# Side-chain changes in an antibody Fv against a bacterial S4 domain protein

The target is a bacterial RNA-binding S4 domain protein.

Target sequence: MTTESQTLTLLPGEEFIELYKVLKVQSMTSGGGEAKMVISEGLVTVDGEVETRKRKKVIAGQVVSYNGESVTIVAE

Starting Fv, numbered sequentially along each chain: VH: QVQLVQSGAEVKKPGASVKVSCKASGYTFTNSFMHWVRQAPGQGLEWMGYINLNRDVVKYNEKFRGKATMTSDTSASTAYMELSSLRSDDTAVYYCAREDLFSGYIDYWGQGTTVTVSS VL: DIVMTQSPSTLSASVGDRVTITCKASQDVDDGLAWYQQKPGKAPKLLISDATSLQSGVPSRFSGSGSGTEFTLTISSLQPDDFATYFCQQYENVPWTFGQGTKLEIK

Co-folded model of the target and the binder:
């Protein structure tokens, strides 16, 4: 159970980040492979809805959740 | 322009500990992971773990859990790795290595720190 | 743990030769594979990332290919500066693992 909201700022000039990279960059998983696995298993949500596309383009304003942790993507 | 400069060589007796430093320059320290990799004499490279400097999260290779402790000082742009309860088979060169936050791979390495453990 | 197996372990070649080093992963690592060059007493230097992407500043005679479980590093025309040990490394799954190395020696 997490009580803290986290944010991830997009790189300058980037309009999205791929879902598995969100998990990897935030250390919500041990690495990219684990990220892809948990996404394909349906354990990850984007804005409260299960997402199984490992390379789903996540944009500013969206919330990624896994294993009781959440991160909000924000614009540069 | 990216530079990782490690502390100097260490000679230790079994049972001691050692703390290796890795000072980074030429990039934003907290937009990266810092990895530690060792190379024992006559052996290949062995990944020890990383610290995610953006989130202050550490991941260890299970082989080194309890042996290695990875920390950082963000104000000094410096990462540290401490090895405890040293044994002769801990003799190796220890590298720090940078991963840019979004790249997913190690791109720059420190010069290495030789740690020699002998009785 | 994903085992990375390189072949050959040692390769003797002459300046100007085309050389090929292979790396096999025990499990699918997608394109999460890097190649490094290491000279005696020096840190490894990144050559190739994501299996095929040439690092800035690395000569174009170096190339990488493959995906999944089989990967190849090729040097199209060997130069004196290229005699070194080469390592592959997967970064798809923790623990990250390296191949045992290929020592490229002058014939």

Every structure and outcome here expresses a computed prediction about the interface, not a laboratory measurement.

## 1. VL Gly32Phe

VL Gly32, in CDR-L1, has no steady contact with the target. Predicted binding after Gly32Phe is far worse than that of the starting design, which remains the incumbent. The mutant cannot be placed reliably on the target, so there are no contacts to explain the loss.

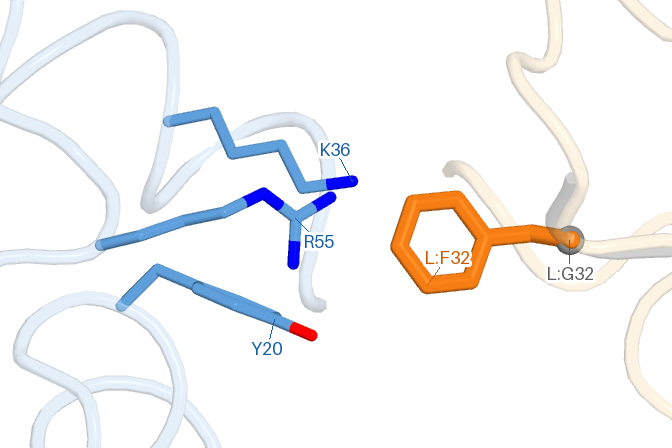
VL Gly32Phe is laid onto the starting pose, with the old residue gray, the new side chain orange, and target Tyr20, Lys36 and Arg55 blue. Only one of the repeated predictions is pictured each time, with dashes for its possible hydrogen bonds; the description keeps to bonds found in a majority of the models.

## 2. VH Leu101Ile

VH Leu101, in CDR-H3, rests against target Val25. In the model, Leu101Ile seems to hurt binding, and it is set aside. Isoleucine still meets Val25, as VH Phe33 now does too, but VH Phe102 leaves target Leu8. Branching nearer the backbone may alter how the loop settles on this hydrophobic surface.

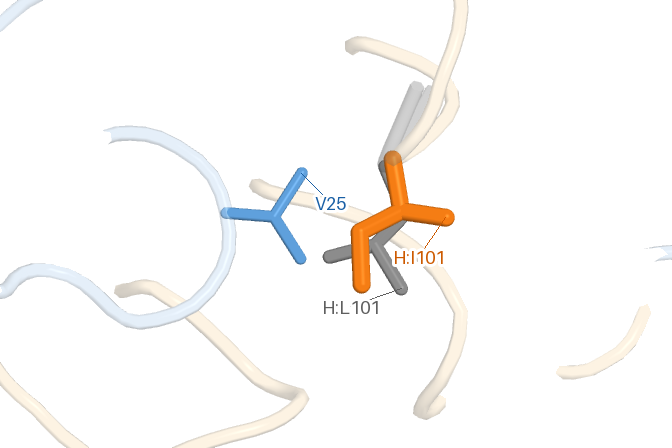
VH Leu101Ile is shown beside target Val25.

## 3. VH Arg55Lys

VH Arg55, in CDR-H2, hydrogen-bonds to target Gln6 and Gln26 and lies against the latter. The Arg55Lys mutant looks like an improvement in predicted binding and becomes the incumbent.

Lysine keeps the packing on Gln26, although the hydrogen bonds are absent from this model. Elsewhere, VH Asn31 and VH Leu101 reach target Leu11, and VH Phe102 trades target Leu8 for Leu10. The benefit may come from this reseating on the leucines more than from any bond the lysine makes.

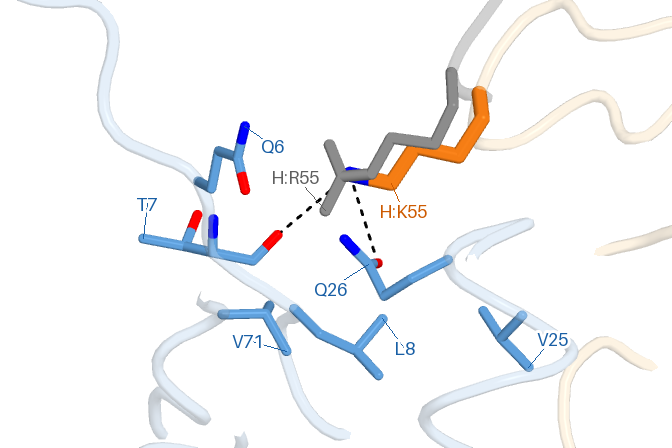
VH Arg55Lys is shown with target Gln6, Leu8, Val25 and Gln26.

## 4. VH Asn54Leu/VH Gly104Asp/VL Gly32Phe

VH Asn54 in CDR-H2 only grazes target Leu8, Val25 and Gln26, VH Gly104 in CDR-H3 just reaches target Lys24, and VL Gly32 still lacks a steady partner. Judged against the incumbent, the computed effect on binding is an improvement, and all three changes are carried forward.

VH Leu54 stays peripheral. VH Asp104 forms a salt bridge with target Lys24, and both packs against and hydrogen-bonds to target Tyr20. VL Phe32 lies against target Tyr20, Lys36, Lys54 and Arg55, while VL Asp30 loses its salt bridges to Lys36 and Arg55. A carboxylate suits this basic patch, and a ring can cover the aliphatic stems of its side chains. No single change can be credited, but the contrast with the first mutant suggests that the value of VL Phe32 depends on its surroundings.

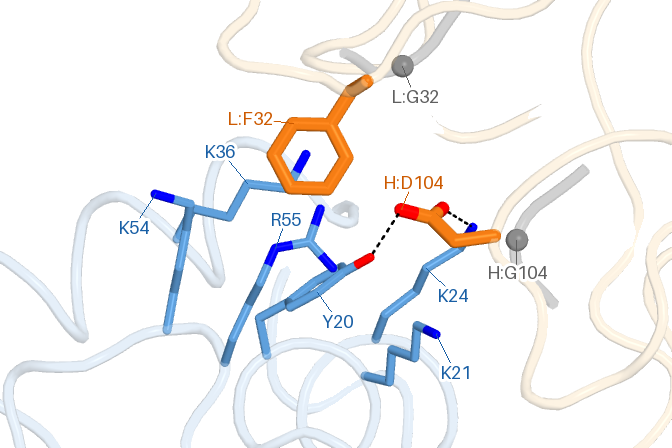
VH Gly104Asp and VL Gly32Phe are shown with target Tyr20, Lys24, Lys36, Lys54 and Arg55.

## 5. VH Asp104His

VH Asp104 engages target Tyr20 and pairs with target Lys24. Asp104His is predicted to render the Fv far less potent at binding than the incumbent, so aspartate stays. Histidine contacts target Tyr20, Lys21 and Lys24 and hydrogen-bonds to Lys24, but the salt bridge and the hydrogen bond to Tyr20 disappear. Extra packing apparently cannot replace a negative charge among these lysines.

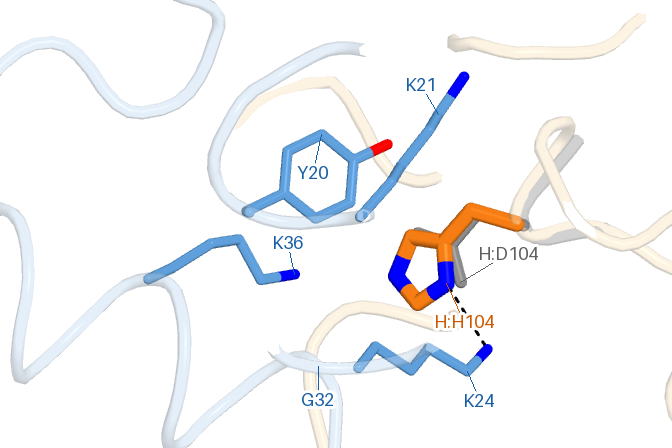
VH Asp104His is shown with target Tyr20, Lys21 and Lys24.

## 6. VH Val57Ala/VH Leu101Arg/VH Asp104Gly

VH Val57 in CDR-H2 brushes target Ser27, VH Leu101 covers target Leu11 and Val25, and VH Asp104 holds target Tyr20 and Lys24. Applied to the incumbent, the combination strongly disfavors modelled binding and is dropped. No dependable pose emerges. Removing a salt bridge while bringing charge to a hydrophobic contact is plausibly costly, but the contributions cannot be separated.

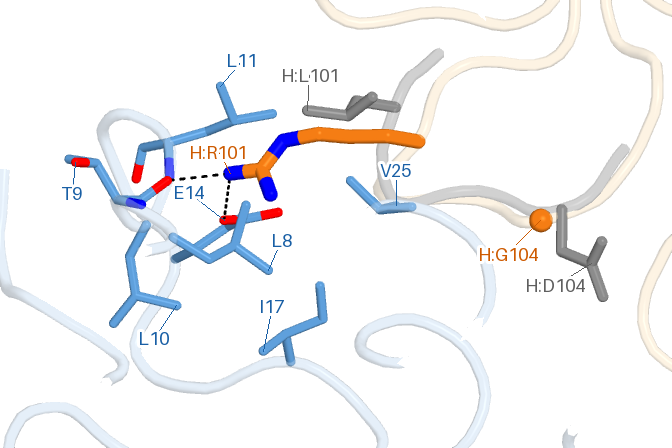
The close-up of VH Leu101Arg and VH Asp104Gly includes target Leu11, Glu14 and Val25.

## 7. VH Leu54Val/VH Lys59Asp/VL Phe32Met

In CDR-H2, VH Leu54 skims target Leu8, Val25 and Gln26, and VH Lys59 skims target Ser30. VL Phe32 covers target Tyr20, Lys36, Lys54 and Arg55. Expected binding after these changes is far worse than that of the incumbent, which stands.

Neither new VH residue keeps a steady contact, and VH Asn52 loses its hydrogen bond to the target Val25 backbone. VL Met32 retains the ring's partners except Lys54. A loosened VH grip may outweigh new salt bridges from VL Asp30 and VL Glu92, although no change is isolated.

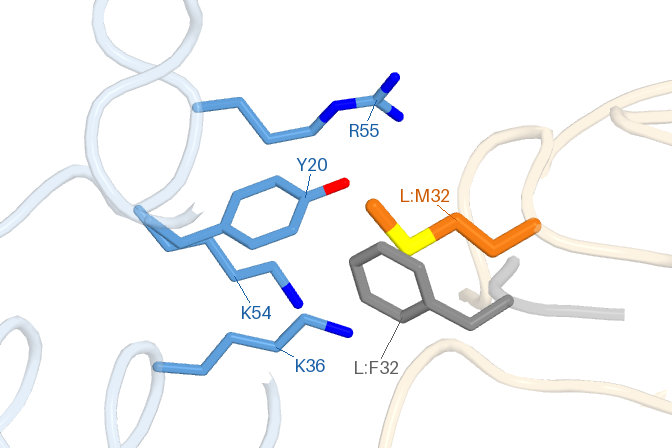
VL Phe32Met is shown with target Tyr20, Lys36, Lys54 and Arg55.

## 8. VH Asn52Glu/VH Lys59Ser/VL Phe32Ile

VH Asn52, in CDR-H2, hydrogen-bonds to target Ser27 and the Val25 backbone. VH Lys59 lightly touches target Ser30, and VL Phe32 covers the basic patch around target Tyr20. The combination seems to hurt predicted binding severely and is discarded. The model finds no convincing arrangement of the complex. Glutamate cannot donate hydrogen bonds as asparagine does, which is one possible cause among the three changes.

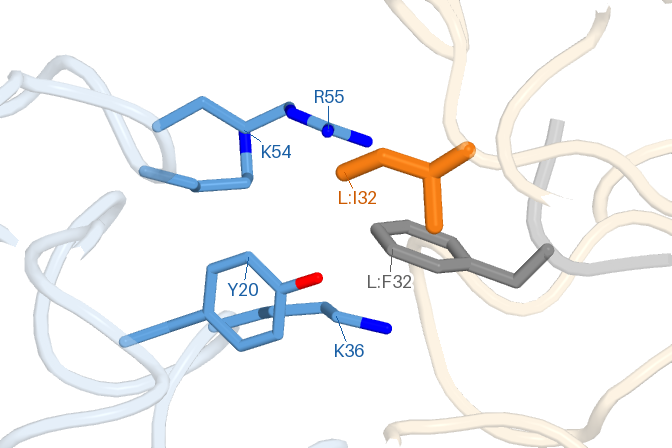
The close-up of VL Phe32Ile includes target Tyr20, Lys36, Lys54 and Arg55.

## 9. VH Asn31Ala

VH Asn31, in CDR-H1, sits against target Leu11. The Asn31Ala mutant looks like a large step backward in computed binding, and asparagine is retained. Alanine scarcely reaches Leu11, and VH Phe102 loses contact with target Glu14. New salt bridges elsewhere, including VH Asp104 to target Lys36, do not compensate. Covering Leu11 probably matters, though the contacts hardly explain so large a loss.

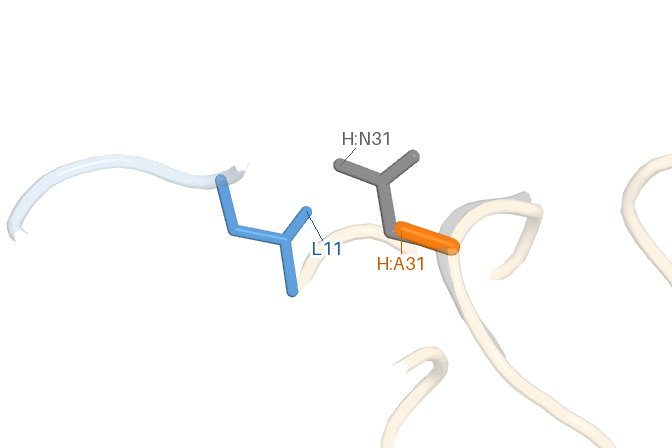
VH Asn31Ala is shown beside target Leu11.

## 10. VH Leu101Arg

VH Leu101 spans target Leu11 and Val25. On its own, Leu101Arg is expected to make the Fv a far weaker binder, so the incumbent holds. Arginine keeps the Leu11 contact, hydrogen-bonds to the target Thr9 backbone and pairs with target Glu14. However, it leaves Val25, and VH Phe102 leaves target Leu10. Taken with the isoleucine result, this suggests that the site favors both the shape and the nonpolar character of leucine.

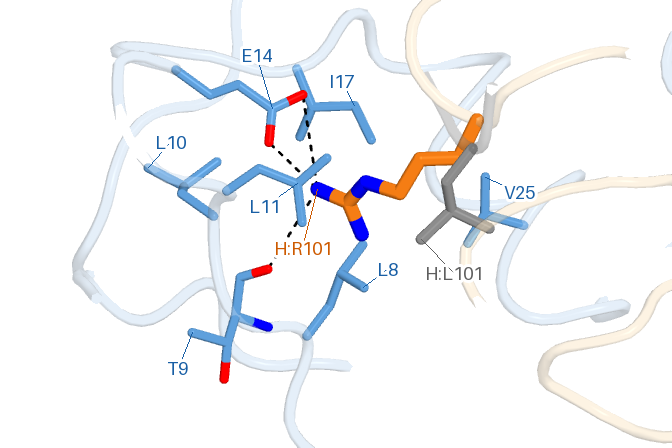
VH Leu101Arg is shown with target Thr9, Leu11, Glu14 and Val25.

## 11. VH Leu54Ile/VL Phe32Ser/VL Tyr91Arg

VH Leu54 lies at the fringe of target Leu8, Val25 and Gln26, VL Phe32 covers target Tyr20 and its basic neighbors, and VL Tyr91 in CDR-L3 grazes target Lys36. The predicted effect on binding is a large reduction, and none of the changes is kept. The pose is too uncertain to interpret. Losing the ring at VL position 32 and adding positive charge near a basic surface could each contribute.

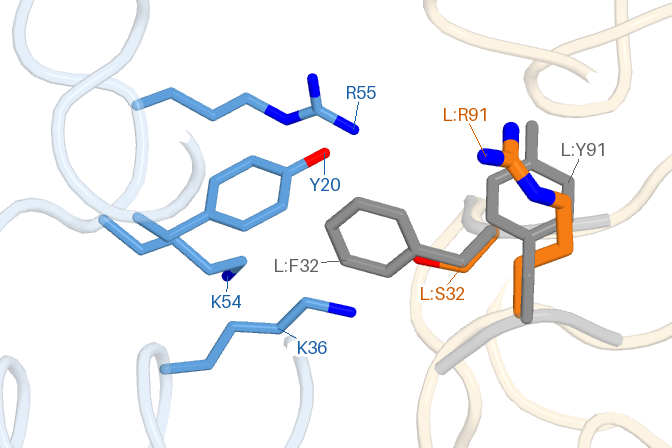
VL Phe32Ser and VL Tyr91Arg are laid onto the incumbent's pose near target Tyr20, Lys36, Lys54 and Arg55.

## 12. VH Phe33Leu/VH Phe102Thr/VH Ser103Tyr

VH Phe33, in CDR-H1, rests on target Lys24 and Val25. In CDR-H3, VH Phe102 contacts target Leu10, Leu11, Glu14 and Ile17, and its backbone hydrogen-bonds to target Lys21, which VH Ser103 just reaches. Together the changes strongly disfavor predicted binding, leaving the incumbent in place. No trustworthy pose results. Lost aromatic packing is a reasonable guess, but the added bulk at VH position 103 may also matter.

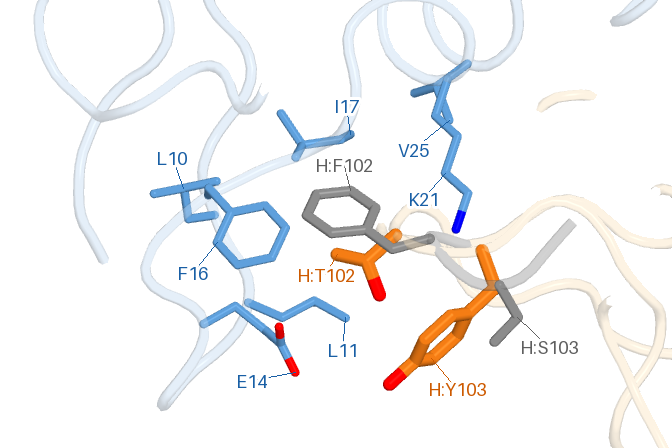
The close-up of VH Phe102Thr and VH Ser103Tyr includes target Leu10, Leu11, Ile17 and Lys21.

## 13. VL Tyr91His

VL Tyr91 makes only glancing contact with target Lys36. Modelled binding after Tyr91His is better than that of the incumbent, and the change is carried forward. Histidine touches Lys36 just as lightly. Its neighbor VL Glu92 regains a backbone-to-backbone hydrogen bond with target Gly33, lost in the fourth mutant, while VH Phe102 leaves target Glu14. The benefit is probably indirect, with the smaller ring letting CDR-L3 settle differently.

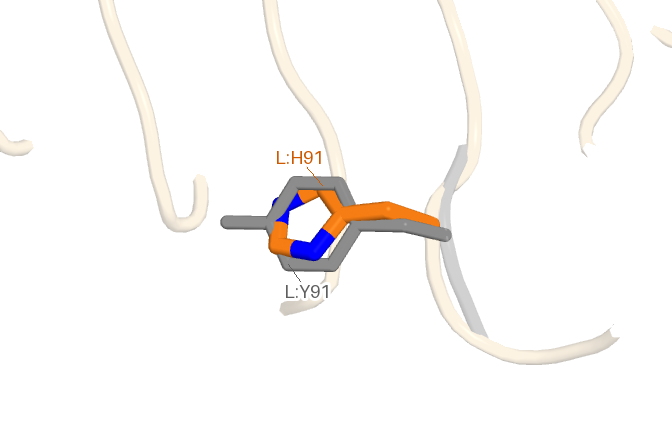
VL Tyr91His is shown with no target residue near enough to draw.

## 14. VL Phe32His

In the new incumbent, VL Phe32 lies against target Tyr20, Lys36 and Arg55. Phe32His seems to hurt computed binding and is not adopted. Histidine exchanges that packing for hydrogen bonds to Lys36 and Arg55, and VL Asp30 switches from target Lys54 to the same residues. VL Asn93 also loses contact with target Gly33. Polar bonds that compete with water may be worth less here than a broad nonpolar face.

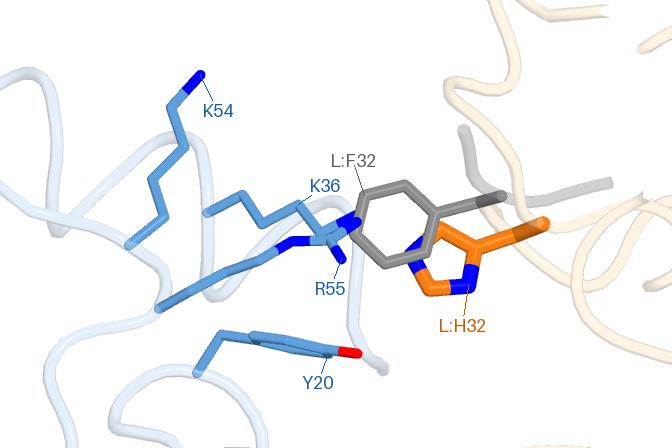
VL Phe32His is shown with target Tyr20, Lys36, Lys54 and Arg55.

## 15. VL Val94His

VL Val94, in CDR-L3, hardly touches target Ser30. The Val94His mutant looks like a wash for predicted binding, so valine stays. Histidine adds a hydrogen bond to the Ser30 backbone, which perhaps only repays the cost of displacing water.

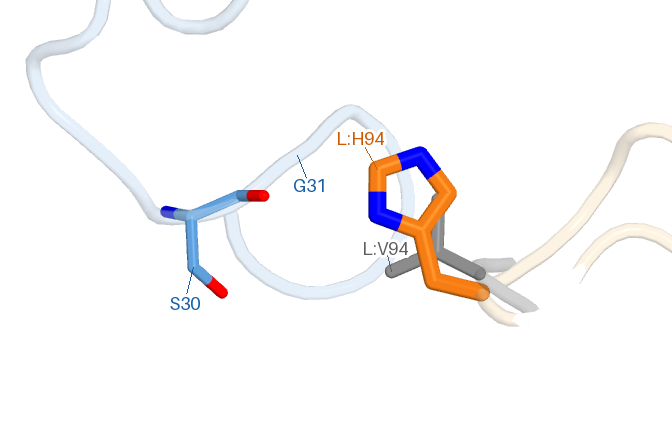
VL Val94His is shown with target Ser30 and Gly31.

## 16. VH Phe102Tyr

VH Phe102 nestles against target Leu10, Leu11 and Ile17, with its backbone bonded to target Lys21. The modelled effect of Phe102Tyr on binding is a large reduction, and phenylalanine is retained.

Tyrosine keeps these contacts, adds target Glu14 and hydrogen-bonds to the target backbone at Thr9 and Leu11. Yet several of the incumbent's contacts vanish elsewhere: VH Lys55 with target Gln6, VH Val57 with target Ser27, and VL Glu92 with target Gly33. Accommodating the hydroxyl may shift the Fv, so that a local gain costs the wider fit.

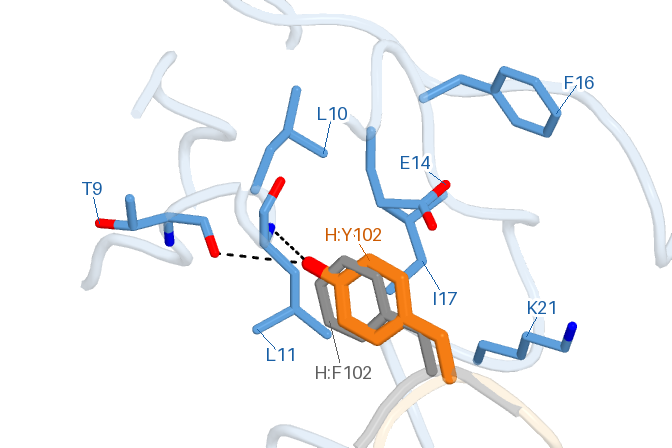
VH Phe102Tyr is shown with target Thr9, Leu10, Leu11, Glu14 and Ile17.

## 17. VH Lys55Arg/VH Phe102Tyr/VL Phe32His

VH Lys55 hydrogen-bonds to target Gln6 and rests on Gln26, VH Phe102 covers target Leu10, Leu11 and Ile17, and VL Phe32 covers target Tyr20, Lys36 and Arg55. These changes are predicted to leave the Fv far less potent at binding, and the incumbent stands.

VH Arg55 touches the glutamines without hydrogen bonding. VH Tyr102 bonds to the Leu11 backbone but leaves Leu10, and VL His32 keeps Tyr20 and bonds to Lys36 but leaves target Arg55. VH Asp104 also loses its hydrogen bond to Tyr20. Each new residue is the less favored one in an earlier single comparison, and combining them brings no rescue.

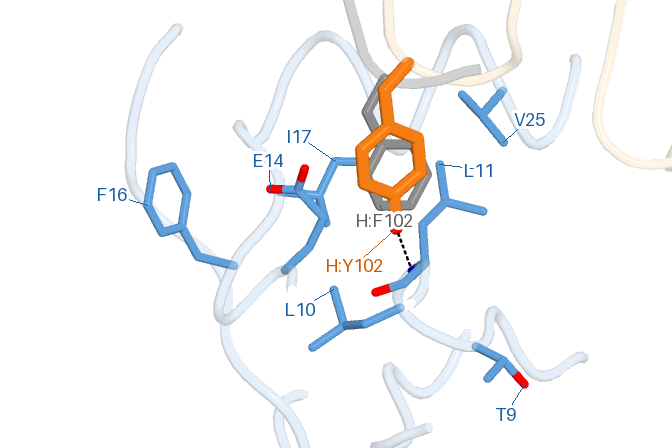
VH Phe102Tyr is shown in this mutant with target Leu10, Leu11, Glu14 and Ile17.

## The resulting design

The best design overall is mutant 13, which carries VH Asn54Leu/VH Arg55Lys/VH Gly104Asp/VL Gly32Phe/VL Tyr91His. Its predicted binding is far better than that of the starting Fv, and its interface is modelled with confidence.

Final Fv: VH: QVQLVQSGAEVKKPGASVKVSCKASGYTFTNSFMHWVRQAPGQGLEWMGYINLLKDVVKYNEKFRGKATMTSDTSASTAYMELSSLRSDDTAVYYCAREDLFSDYIDYWGQGTTVTVSS VL: DIVMTQSPSTLSASVGDRVTITCKASQDVDDFLAWYQQKPGKAPKLLISDATSLQSGVPSRFSGSGSGTEFTLTISSLQPDDFATYFCQQHENVPWTFGQGTKLEIK

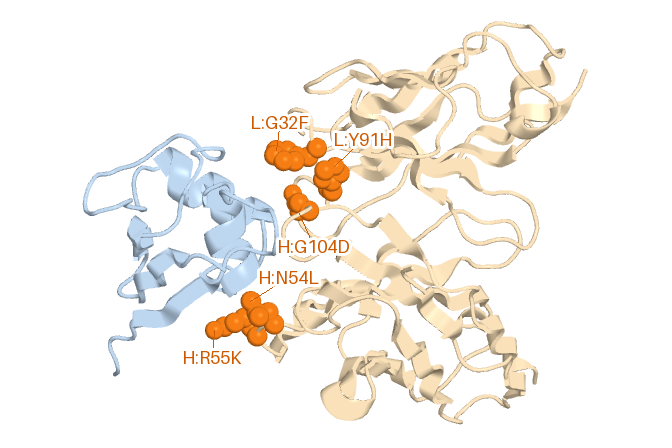
The whole final complex shows the target in pale blue, the Fv in pale orange, and the side chains that differ from the start as orange spheres.

## What this target wants from a binder

On the hydrophobic surface formed by target Leu10, Leu11, Ile17 and Val25, the predictions favor closely fitted nonpolar side chains: leucine at VH 101 and phenylalanine at VH 102, flanked by VH Phe33 and by asparagine rather than alanine at VH 31. Nearby, VH Asn52 supplies hydrogen bonds to target Val25 and Ser27, and lysine is preferred to arginine at VH 55. VH Phe33 and VH Asn52 are changed only in combinations, so their individual importance is less certain.

On the basic surface around target Tyr20, the predictions favor aspartate at VH 104, which joins VH Glu99 in pairing with target Lys24. In that setting, phenylalanine is preferred to histidine at VL 32, while VL Asp30, VL Asp31 and VL Glu92 meet target Lys54, Arg55 and Lys36, respectively. Histidine is favored over tyrosine at VL 91, and VL 94 accepts valine or histidine.

The predictions argue against removing the negative charge at VH 104, placing isoleucine or arginine at VH 101, and making the rings at VH 102 or VL 32 more polar. An added hydrogen bond or salt bridge is a poor guide to predicted binding when packing or contacts elsewhere are lost in exchange.